Q: What chemical problem does this site on the DUF1993 domain-containing protein from Chitinibacteraceae pose?

A: Its mostly helical surface mixes positive and negative side chains with polar groups and small nonpolar patches. A binder has to cover it while compensating for the water it strips away. All structures and outcomes here are computed predictions and may not reflect real binding.

Q: The target sequence is: MFDYYQLTVPVYNRALNQLAHLLDKAAEFAAHKKISDETMLGLRLAPDMFNLTKQVQIVCDNAKYCVARLSGVTAPVHEDDEKTFADLQRRIVATQEFIESLSEHDFKDAAGKTITLSFLPDHPMSADFYLLSFVQPNFYFHLTTAYAILRSNGVDIGKQDYMGQV

The starting antibody Fv, numbered sequentially along each chain, is: VH: EVQLVESGGGLVQPGGSLRLSCAASGFDFGQYNMNWVRQAPGKGLEWVGFIRNLQSGETTEYSTSVKGRFTISRDNSKNTLYLQMNSLRAEDTAVYYCARSNHLVSHAFWGQGTLVTVSS VL: DIQMTQSPSSLSASVGDRVTITCRASSSVSSVHWYQQKPGKAPKLLIYDTSYLRSGVPSRFSGSGSGTDYTLTISSLQPEDFATYYCQQFSSNRYTFGQGTKLEIK

Structure prediction before any mutation:
């Protein structure tokens, strides 16, 4: 029996704190090098991959909708309109406030849920498959990509900035 | 759910010492900057100081009114924030709150407070 | 330290009124946070970073401002809004609260 609360809320909240930390380091780097927020937020690993802004938006959305779908609680809508590092930090805070508003009781029925995503209507998923094989891998893919965009562009970050203290 | 519970308040003589605790639960305590905020009876809120998270080196900052007399510390293994108050004065009489900062530096989570009375 | 001065220090108003509380910093700050406090309770964050409503805060609350001058507005006062309101800034590794504005029902 999975503890769907313990596998989501504190896990995502910790990872989102590290994303906020990575973005702080990026903003310091940009200020020192006199690089605009627009330029930094537009960076991407490859021409056909999402830029930093979109990576952060997707990380937050994966955490938000994961806990919403497993709990049945309605998630707040966050507009995809960030232009600055401060805007991205506000999205992270809003996401954390939503996921931290949930309690273990909100997940009591998670194990019995079937998750069908609107963009994949023919692919129902069990709660455990959705969590372990879909949304968590997707969350970490985009989080790691955000890290890699920053690291490859010279921001002074390493594995411990990504993982946090253990 | 995030919870903060202060304890250790009480009556103390001027010049005395007292140690407050704030027990934290429902979140990864070591990742957060933690604050003490006080409120004298019938008065406004006054920030006392904070201690930074582990990643930022757990350094401290204090208001000018308490610097040199108060020491903030934390024990991340016990999820506990501390305030050591020395050389207490009558004007230190207040309800003391602990509060968690977010990375936009606002205080979204507060304890219920503990009363410290400094009186002869 | 930067001083935050709230105006007015107290205010009586009726349900349905539009209420504006101001907060002036002694020198320029980047943003202000707003808190509501009811007697015997801990403060509650309403607005962070000048204008952003915390989740669950009614849309009748709004914040604005820049530099040294910041405002909290309640567009249509409700019975549950009678409380004391505090502004707060952070700069130079220090927080400063305003002295508070007590809002009472007429």
């Amino acid at each position: 029996m999975f503890d769907y609360y313990q596998l989501t809320v504190p896990v995502y909240n910790r990872a989102l704190n590290q994303l906020a930390h990575l973005l702080d380091k990026a903003a310091e780097f940009a200020a020192h090098k006199k690089i605009s927020d627009e330029t930094m937020l537009g960076l991407r690993l490859a021409p056909d991959m999402f830029n930093l802004t979109k990576q952060v938006q997707i990380v937050c959305d994966n955490a938000k909708y994961c806990v919403a779908r497993l709990s049945g609680v309605t998630a707040p809508v966050h507009e995809d309109d960030e232009k600055t590092f401060a805007d991205l930090q506000r999205r992270i805070v809003a996401t954390q406030e939503f996921i931290e508003s949930l309690s273990e009781h909100d997940f009591k029925d998670a194990a019995g849920k079937t998750i069908t995503l609107s963009f994949l209507p023919d692919h129902p998923m069990s709660a455990d498959f959705y969590l372990l094989s879909f949304v968590q891998p997707n969350f970490y893919f985009h989080l790691t990509t955000a890290y890699a965009i920053l690291r490859s562009n010279g921001v002074d970050i390493g594995k411990q900035d990504y993982m946090g203290q253990v | 759910e995030v919870q903060l519970v202060e304890s250790g308040g009480g009556l103390v003589q001027p010049g005395g010492s007292l140690r407050l605790s704030c027990a934290a639960s429902g979140f990864d305590f070591g990742q957060y900057n933690m604050n003490w905020v006080r409120q004298a009876p019938g008065k406004g809120l006054e920030w006392v100081g904070f201690i930074r998270n582990l990643q930022s080196g757990e350094t401290t900052e204090y208001s000018t009114s308490v610097k040199g007399r108060f020491t903030i510390s934390r024990d991340n293994s016990k999820n506990t924030l501390y305030l050591q108050m020395n050389s207490l004065r009558a004007e230190d009489t207040a309800v003391y709150y602990c509060a968690r900062s977010n990375h936009l530096v606002s205080h979204a989570f507060w304890g219920q407070g503990t009363l410290v009375t400094v009186s002869s | 330290d930067i001083q935050m001065t709230q105006s007015p220090s107290s205010l009586s108003a009726s349900v349905g009124d539009r209420v504006t509380i101001t907060c002036r910093a002694s020198s320029s700050v980047s943003s202000v946070h707003w808190y509501q406090q009811k007697p015997g309770k801990a403060p509650k964050l309403l607005i962070y970073d000048t204008s952003y409503l915390r989740s669950g805060v009614p849309s009748r609350f709004s914040g604005s401002g820049s530099g040294t001058d910041y405002t909290l507005t309640i567009s249509s006062l409700q019975p549950e809004d009678f409380a004391t309101y505090y502004c707060q800034q952070f700069s130079s590794n220090r927080y400063t609260f305003g002295q508070g504005t007590k809002l009472e029902i007429k």

Any binding penalty from light D49N?

A: Yes, a large predicted penalty. Light Asp49 in CDR-L2 forms a salt bridge with target Arg90, and with asparagine there the binder has no reliable placement. The two side chains are similar in size, so the missing charge is the likely cause.

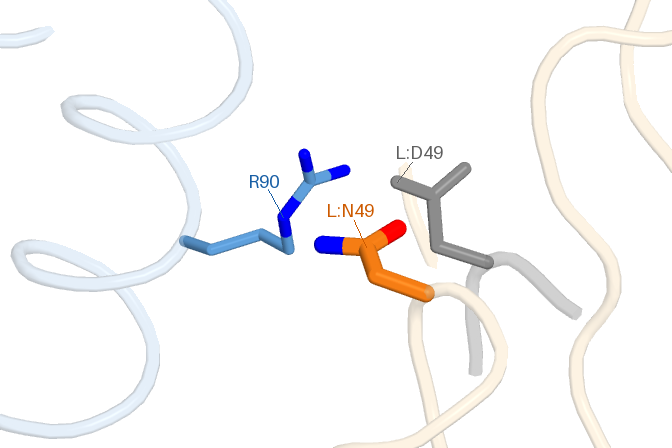
Light D49N beside target Arg90, with the old side chain gray, the new one orange and target residues blue. The close-ups each come from a single predicted structure, whose polar contacts are dashed; the text follows the consensus of the predictions, so the two can differ.

Q: How would binding shift if the binder took on heavy R100S + light R54K?

A: It would likely weaken sharply. Heavy Arg100 in CDR-H3 pairs with target Glu100, and light Arg54 in CDR-L2 with target Glu97. Serine gives up the charge while lysine keeps it, but the mutant's position is uncertain and this pair cannot separate their effects.

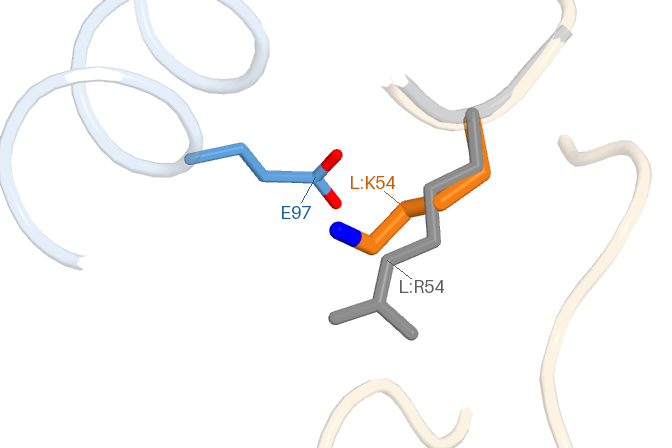
Light R54K near target Glu97, with the mutant laid onto the earlier design's pose.

Q: Does binding survive heavy F27K + R100N intact?

A: No, it is predicted to weaken greatly. Heavy Phe27 in CDR-H1 only grazes target Glu100, while heavy Arg100 forms a salt bridge to it. No dependable complex emerges. Losing that arginine is a shared suspect with the previous mutant, though replacing the phenylalanine could also unsettle its loop.

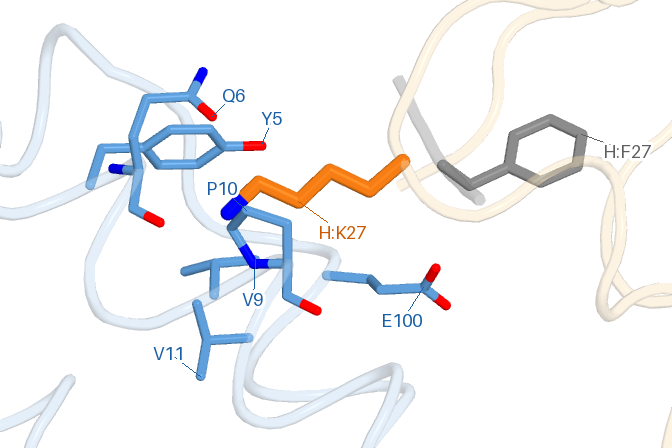
Heavy F27K overlaid on the earlier pose, with target residues including Tyr5, Pro10 and Glu100.

Q: Quick sanity check on heavy L104R + light D49S: gain, loss, or wash?

A: A large predicted loss. Heavy Leu104 in CDR-H3 rests against target Gln89, Arg90 and Val93. The mutant has no convincing docked arrangement. It plausibly brings positive charge toward Arg90 while removing that residue's acidic partner, so either replacement could hurt. The starting design remains the template.

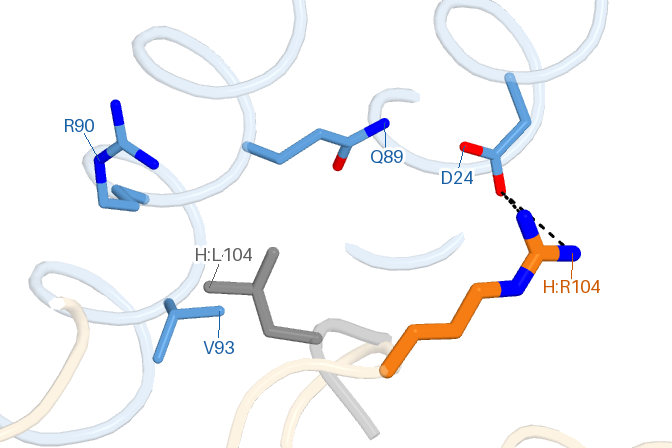
Heavy L104R with target Asp24, Gln89, Arg90 and Val93.

Q: Any binding penalty from heavy D28W + L54T?

A: None; the prediction is a bonus. In CDR-H1, heavy Asp28's salt bridge to target Arg14 gives way to tryptophan, which lies against that arginine and hydrogen-bonds to the backbone of target Pro10. Heavy Gln31 gains a hydrogen bond to Arg14's backbone. In CDR-H2, threonine only brushes target Gln165, where leucine packed. An aromatic face can suit arginine, but neither replacement earns separate credit. Both enter the template.

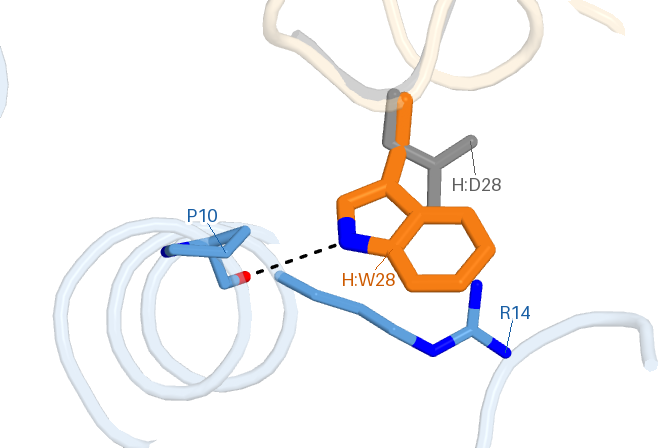
Heavy D28W with target Pro10 and Arg14.

Q: How would binding shift with light D49T?

A: It would likely weaken. Aspartate both packs against target Arg90 and pairs with its charge, whereas neutral threonine hardly reaches it. As with asparagine, this suggests the position needs an acid.

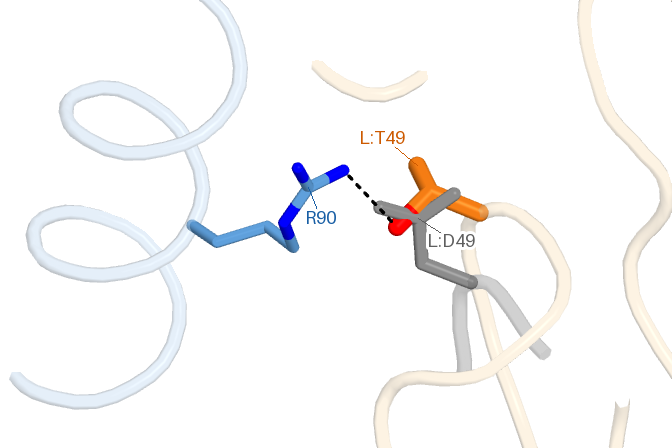
Light D49T next to target Arg90.

Q: Does binding survive light Y48W intact?

A: Yes, and it is expected to improve. This framework tyrosine rests on target Val93, while tryptophan spreads across Arg90, Val93, Ala94 and Glu97. The broader cover apparently outweighs losing the hydrogen bonds from heavy Trp28 to target Pro10 and from light Tyr52 to target Arg90. Light Trp48 joins the template.

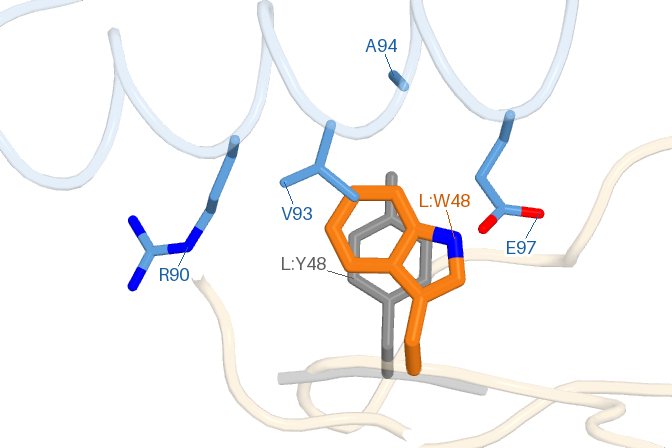
Light Y48W with target Arg90, Val93, Ala94 and Glu97.

Q: Heavy Q31N: gain, loss, or wash?

A: A predicted loss. Heavy Gln31 packs against target Arg14 and Asn17, and hydrogen-bonds to Asn17, Gln18 and the Arg14 backbone. Asparagine keeps the amide but is one carbon shorter and only skims all three, so reach probably matters. Heavy Tyr32 gains packing against target Asn17, while heavy Glu1 leaves target Ser103.

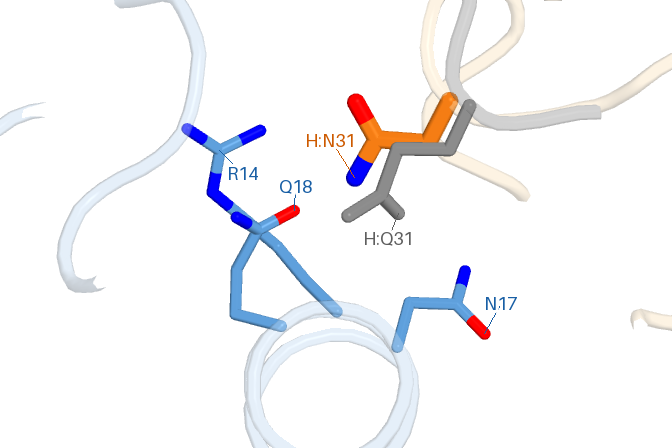
Heavy Q31N with target Arg14, Asn17 and Gln18.

Q: Any binding penalty from heavy V105T?

A: None; it's a predicted bonus, and it is carried forward. Threonine trades one of valine's methyl groups for a hydroxyl in CDR-H3. Neither residue touches the target consistently, so the contacts do not explain the gain.

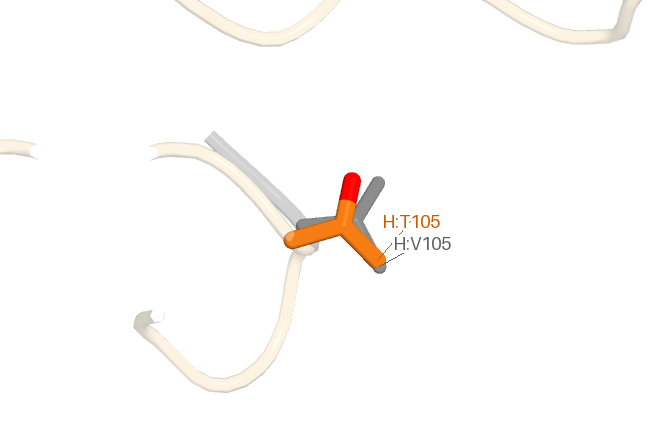
Heavy V105T, with no target residue close enough to be drawn.

Q: How would binding shift with light R54K alone?

A: It would probably not shift, so the template stands. Lysine keeps arginine's salt bridge to target Glu97 and also packs against it. Either positive side chain seems adequate, which points toward heavy R100S in the earlier pair, although the template has since changed.

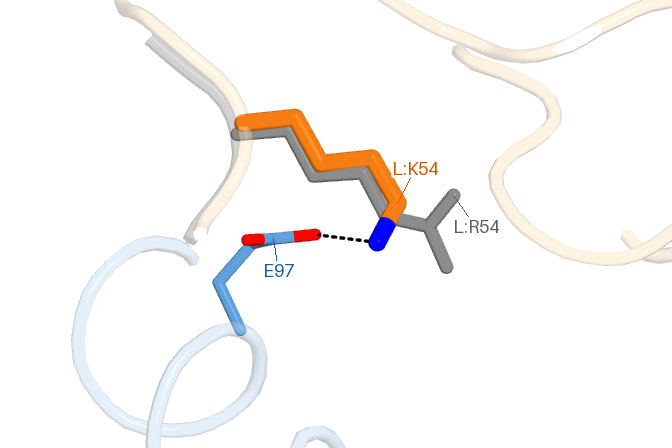
Light R54K beside target Glu97.

Q: Does binding survive heavy Q31D + Q55N intact?

A: No, it is predicted to weaken. Heavy Asp31 forms a salt bridge with target Arg14 but gives up glutamine's hydrogen-bond network. In CDR-H2, heavy Gln55 hydrogen-bonds to target Gln18 and His21, while asparagine makes only glancing contacts. Heavy Glu1 also leaves target Ser103. Both side chains are shorter, a plausible cause, but their shares are unknown.

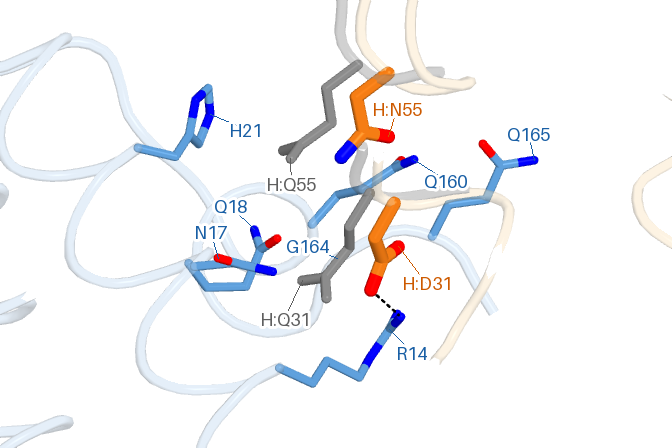
Heavy Q31D + Q55N with target residues including Arg14, Asn17, Gln18 and His21.

Q: Light Y52K + R54T: gain, loss, or wash?

A: A large computed loss. In CDR-L2, tyrosine lies against target Arg90, whereas lysine, which shares that arginine's charge, finds no lasting contact. Threonine drops the salt bridge to target Glu97, and heavy Glu1 loses target Ser103. A new hydrogen bond from light Ser55's backbone to Glu97 apparently cannot compensate. Either replacement may be responsible.

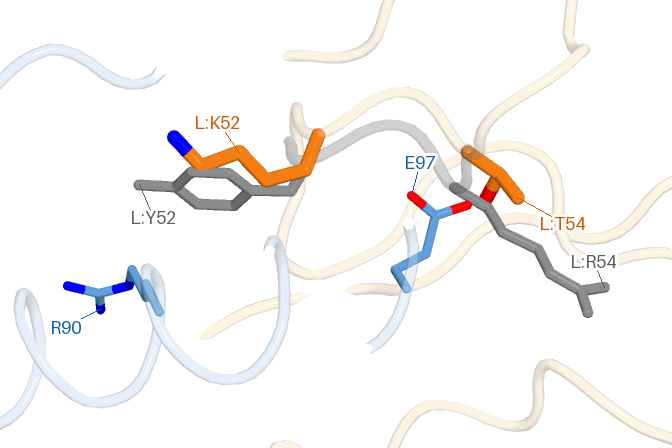
Light Y52K + R54T with target Arg90 and Glu97.

Q: Any binding penalty from heavy W28Y?

A: None is predicted, and no bonus either. Tyrosine rests on target Arg14 as tryptophan does, and also meets Pro10. Either aromatic ring seems to serve, and the template keeps tryptophan.

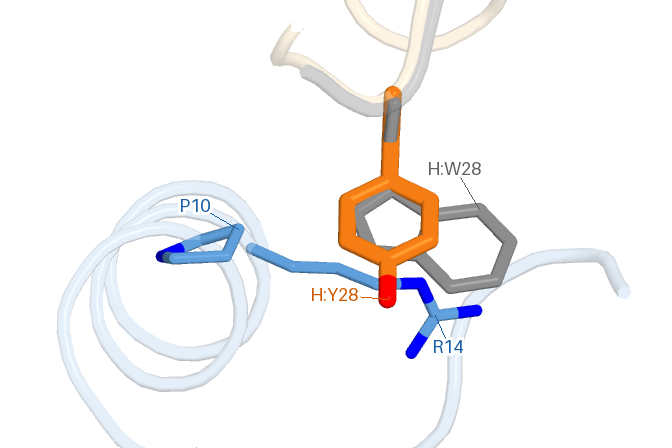
Heavy W28Y with target Pro10 and Arg14.

Q: How would binding shift with heavy L104T?

A: It would likely weaken. Leucine spans target Gln89, Arg90 and Val93, while threonine retains only Val93. The smaller, more polar side chain presumably leaves this patch underfilled.

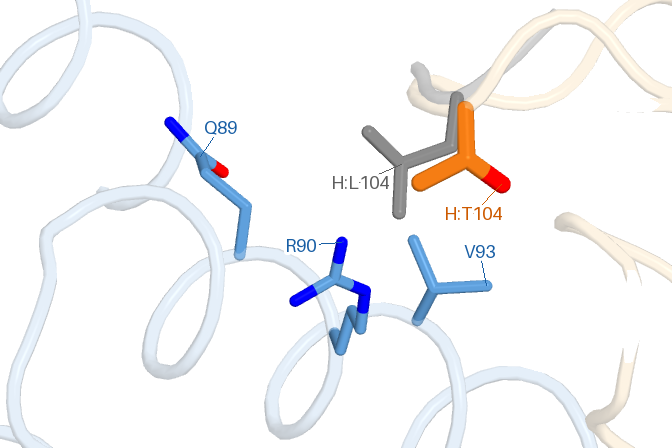
Heavy L104T with target Gln89, Arg90 and Val93.

Q: Does binding survive heavy F109Y intact?

A: Yes, it is expected to stay about the same. Both rings pack against target Glu100 from the end of CDR-H3, and the added hydroxyl finds no new partner on the target. Phenylalanine stays.

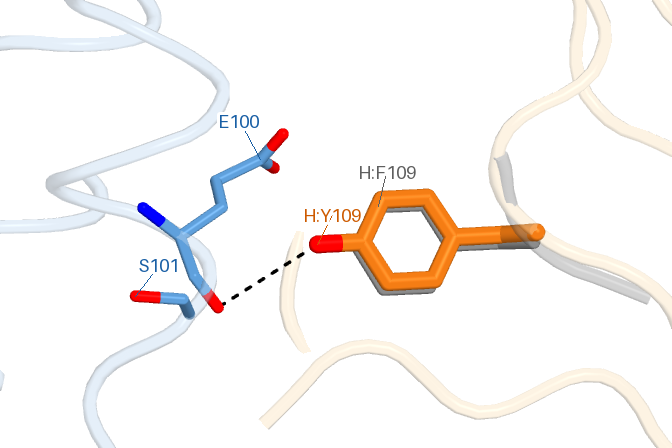
Heavy F109Y with target Glu100 and Ser101.

Q: Heavy Y32S: gain, loss, or wash?

A: A predicted wash, leaving the template unchanged. Heavy Tyr32 in CDR-H1 hydrogen-bonds to target Asn13 and Asn17, while serine makes no persistent contact. Those bonds may be worth little more than the bonds to water they displace.

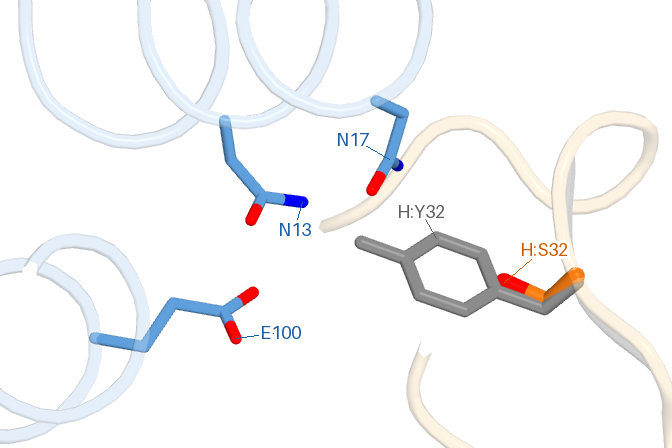
Heavy Y32S with target Asn13, Asn17 and Glu100.

Q: Which design comes out best overall?

A: The one carrying heavy D28W + L54T + V105T and light Y48W. It is predicted to bind far better than the start, with a confidently modelled interface.

Its sequence is: VH: EVQLVESGGGLVQPGGSLRLSCAASGFWFGQYNMNWVRQAPGKGLEWVGFIRNTQSGETTEYSTSVKGRFTISRDNSKNTLYLQMNSLRAEDTAVYYCARSNHLTSHAFWGQGTLVTVSS VL: DIQMTQSPSSLSASVGDRVTITCRASSSVSSVHWYQQKPGKAPKLLIWDTSYLRSGVPSRFSGSGSGTDYTLTISSLQPEDFATYYCQQFSSNRYTFGQGTKLEIK

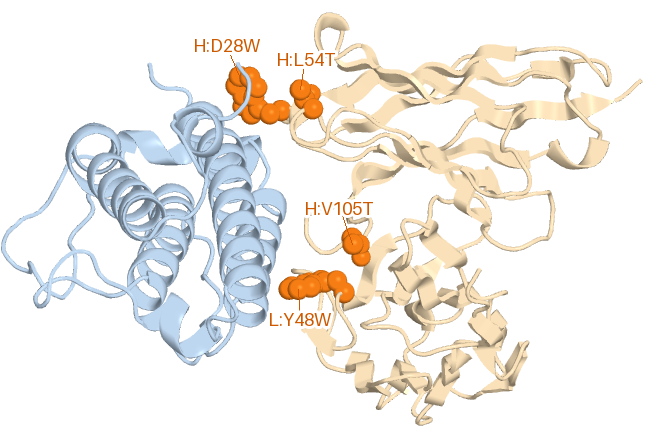
The whole final complex, with the target pale blue, the binder pale orange and side chains that differ from the start as orange spheres.

Q: What does this target want from a binder?

A: Around target Arg90 and Val93, the predictions favor an acid at light 49, a broad tryptophan at light 48 and leucine's nonpolar bulk at heavy 104. Toward target Arg14, Asn17 and Gln18, they favor glutamine's reach at heavy 31, with either tryptophan or tyrosine at heavy 28.

Paired replacements suggest, less firmly, keeping heavy Arg100 opposite target Glu100, a positive charge at light 54 opposite target Glu97, light Tyr52 on target Arg90 and heavy Gln55 at target His21. Threonine is favored at heavy 105 for unclear reasons, while heavy 32 and 109 tolerate the replacements tried.

The changes to avoid, by these predictions, are neutralizing light Asp49, shortening heavy Gln31 or Leu104 and, more tentatively, removing the partners of the two target glutamates or placing positive charge beside target Arg90.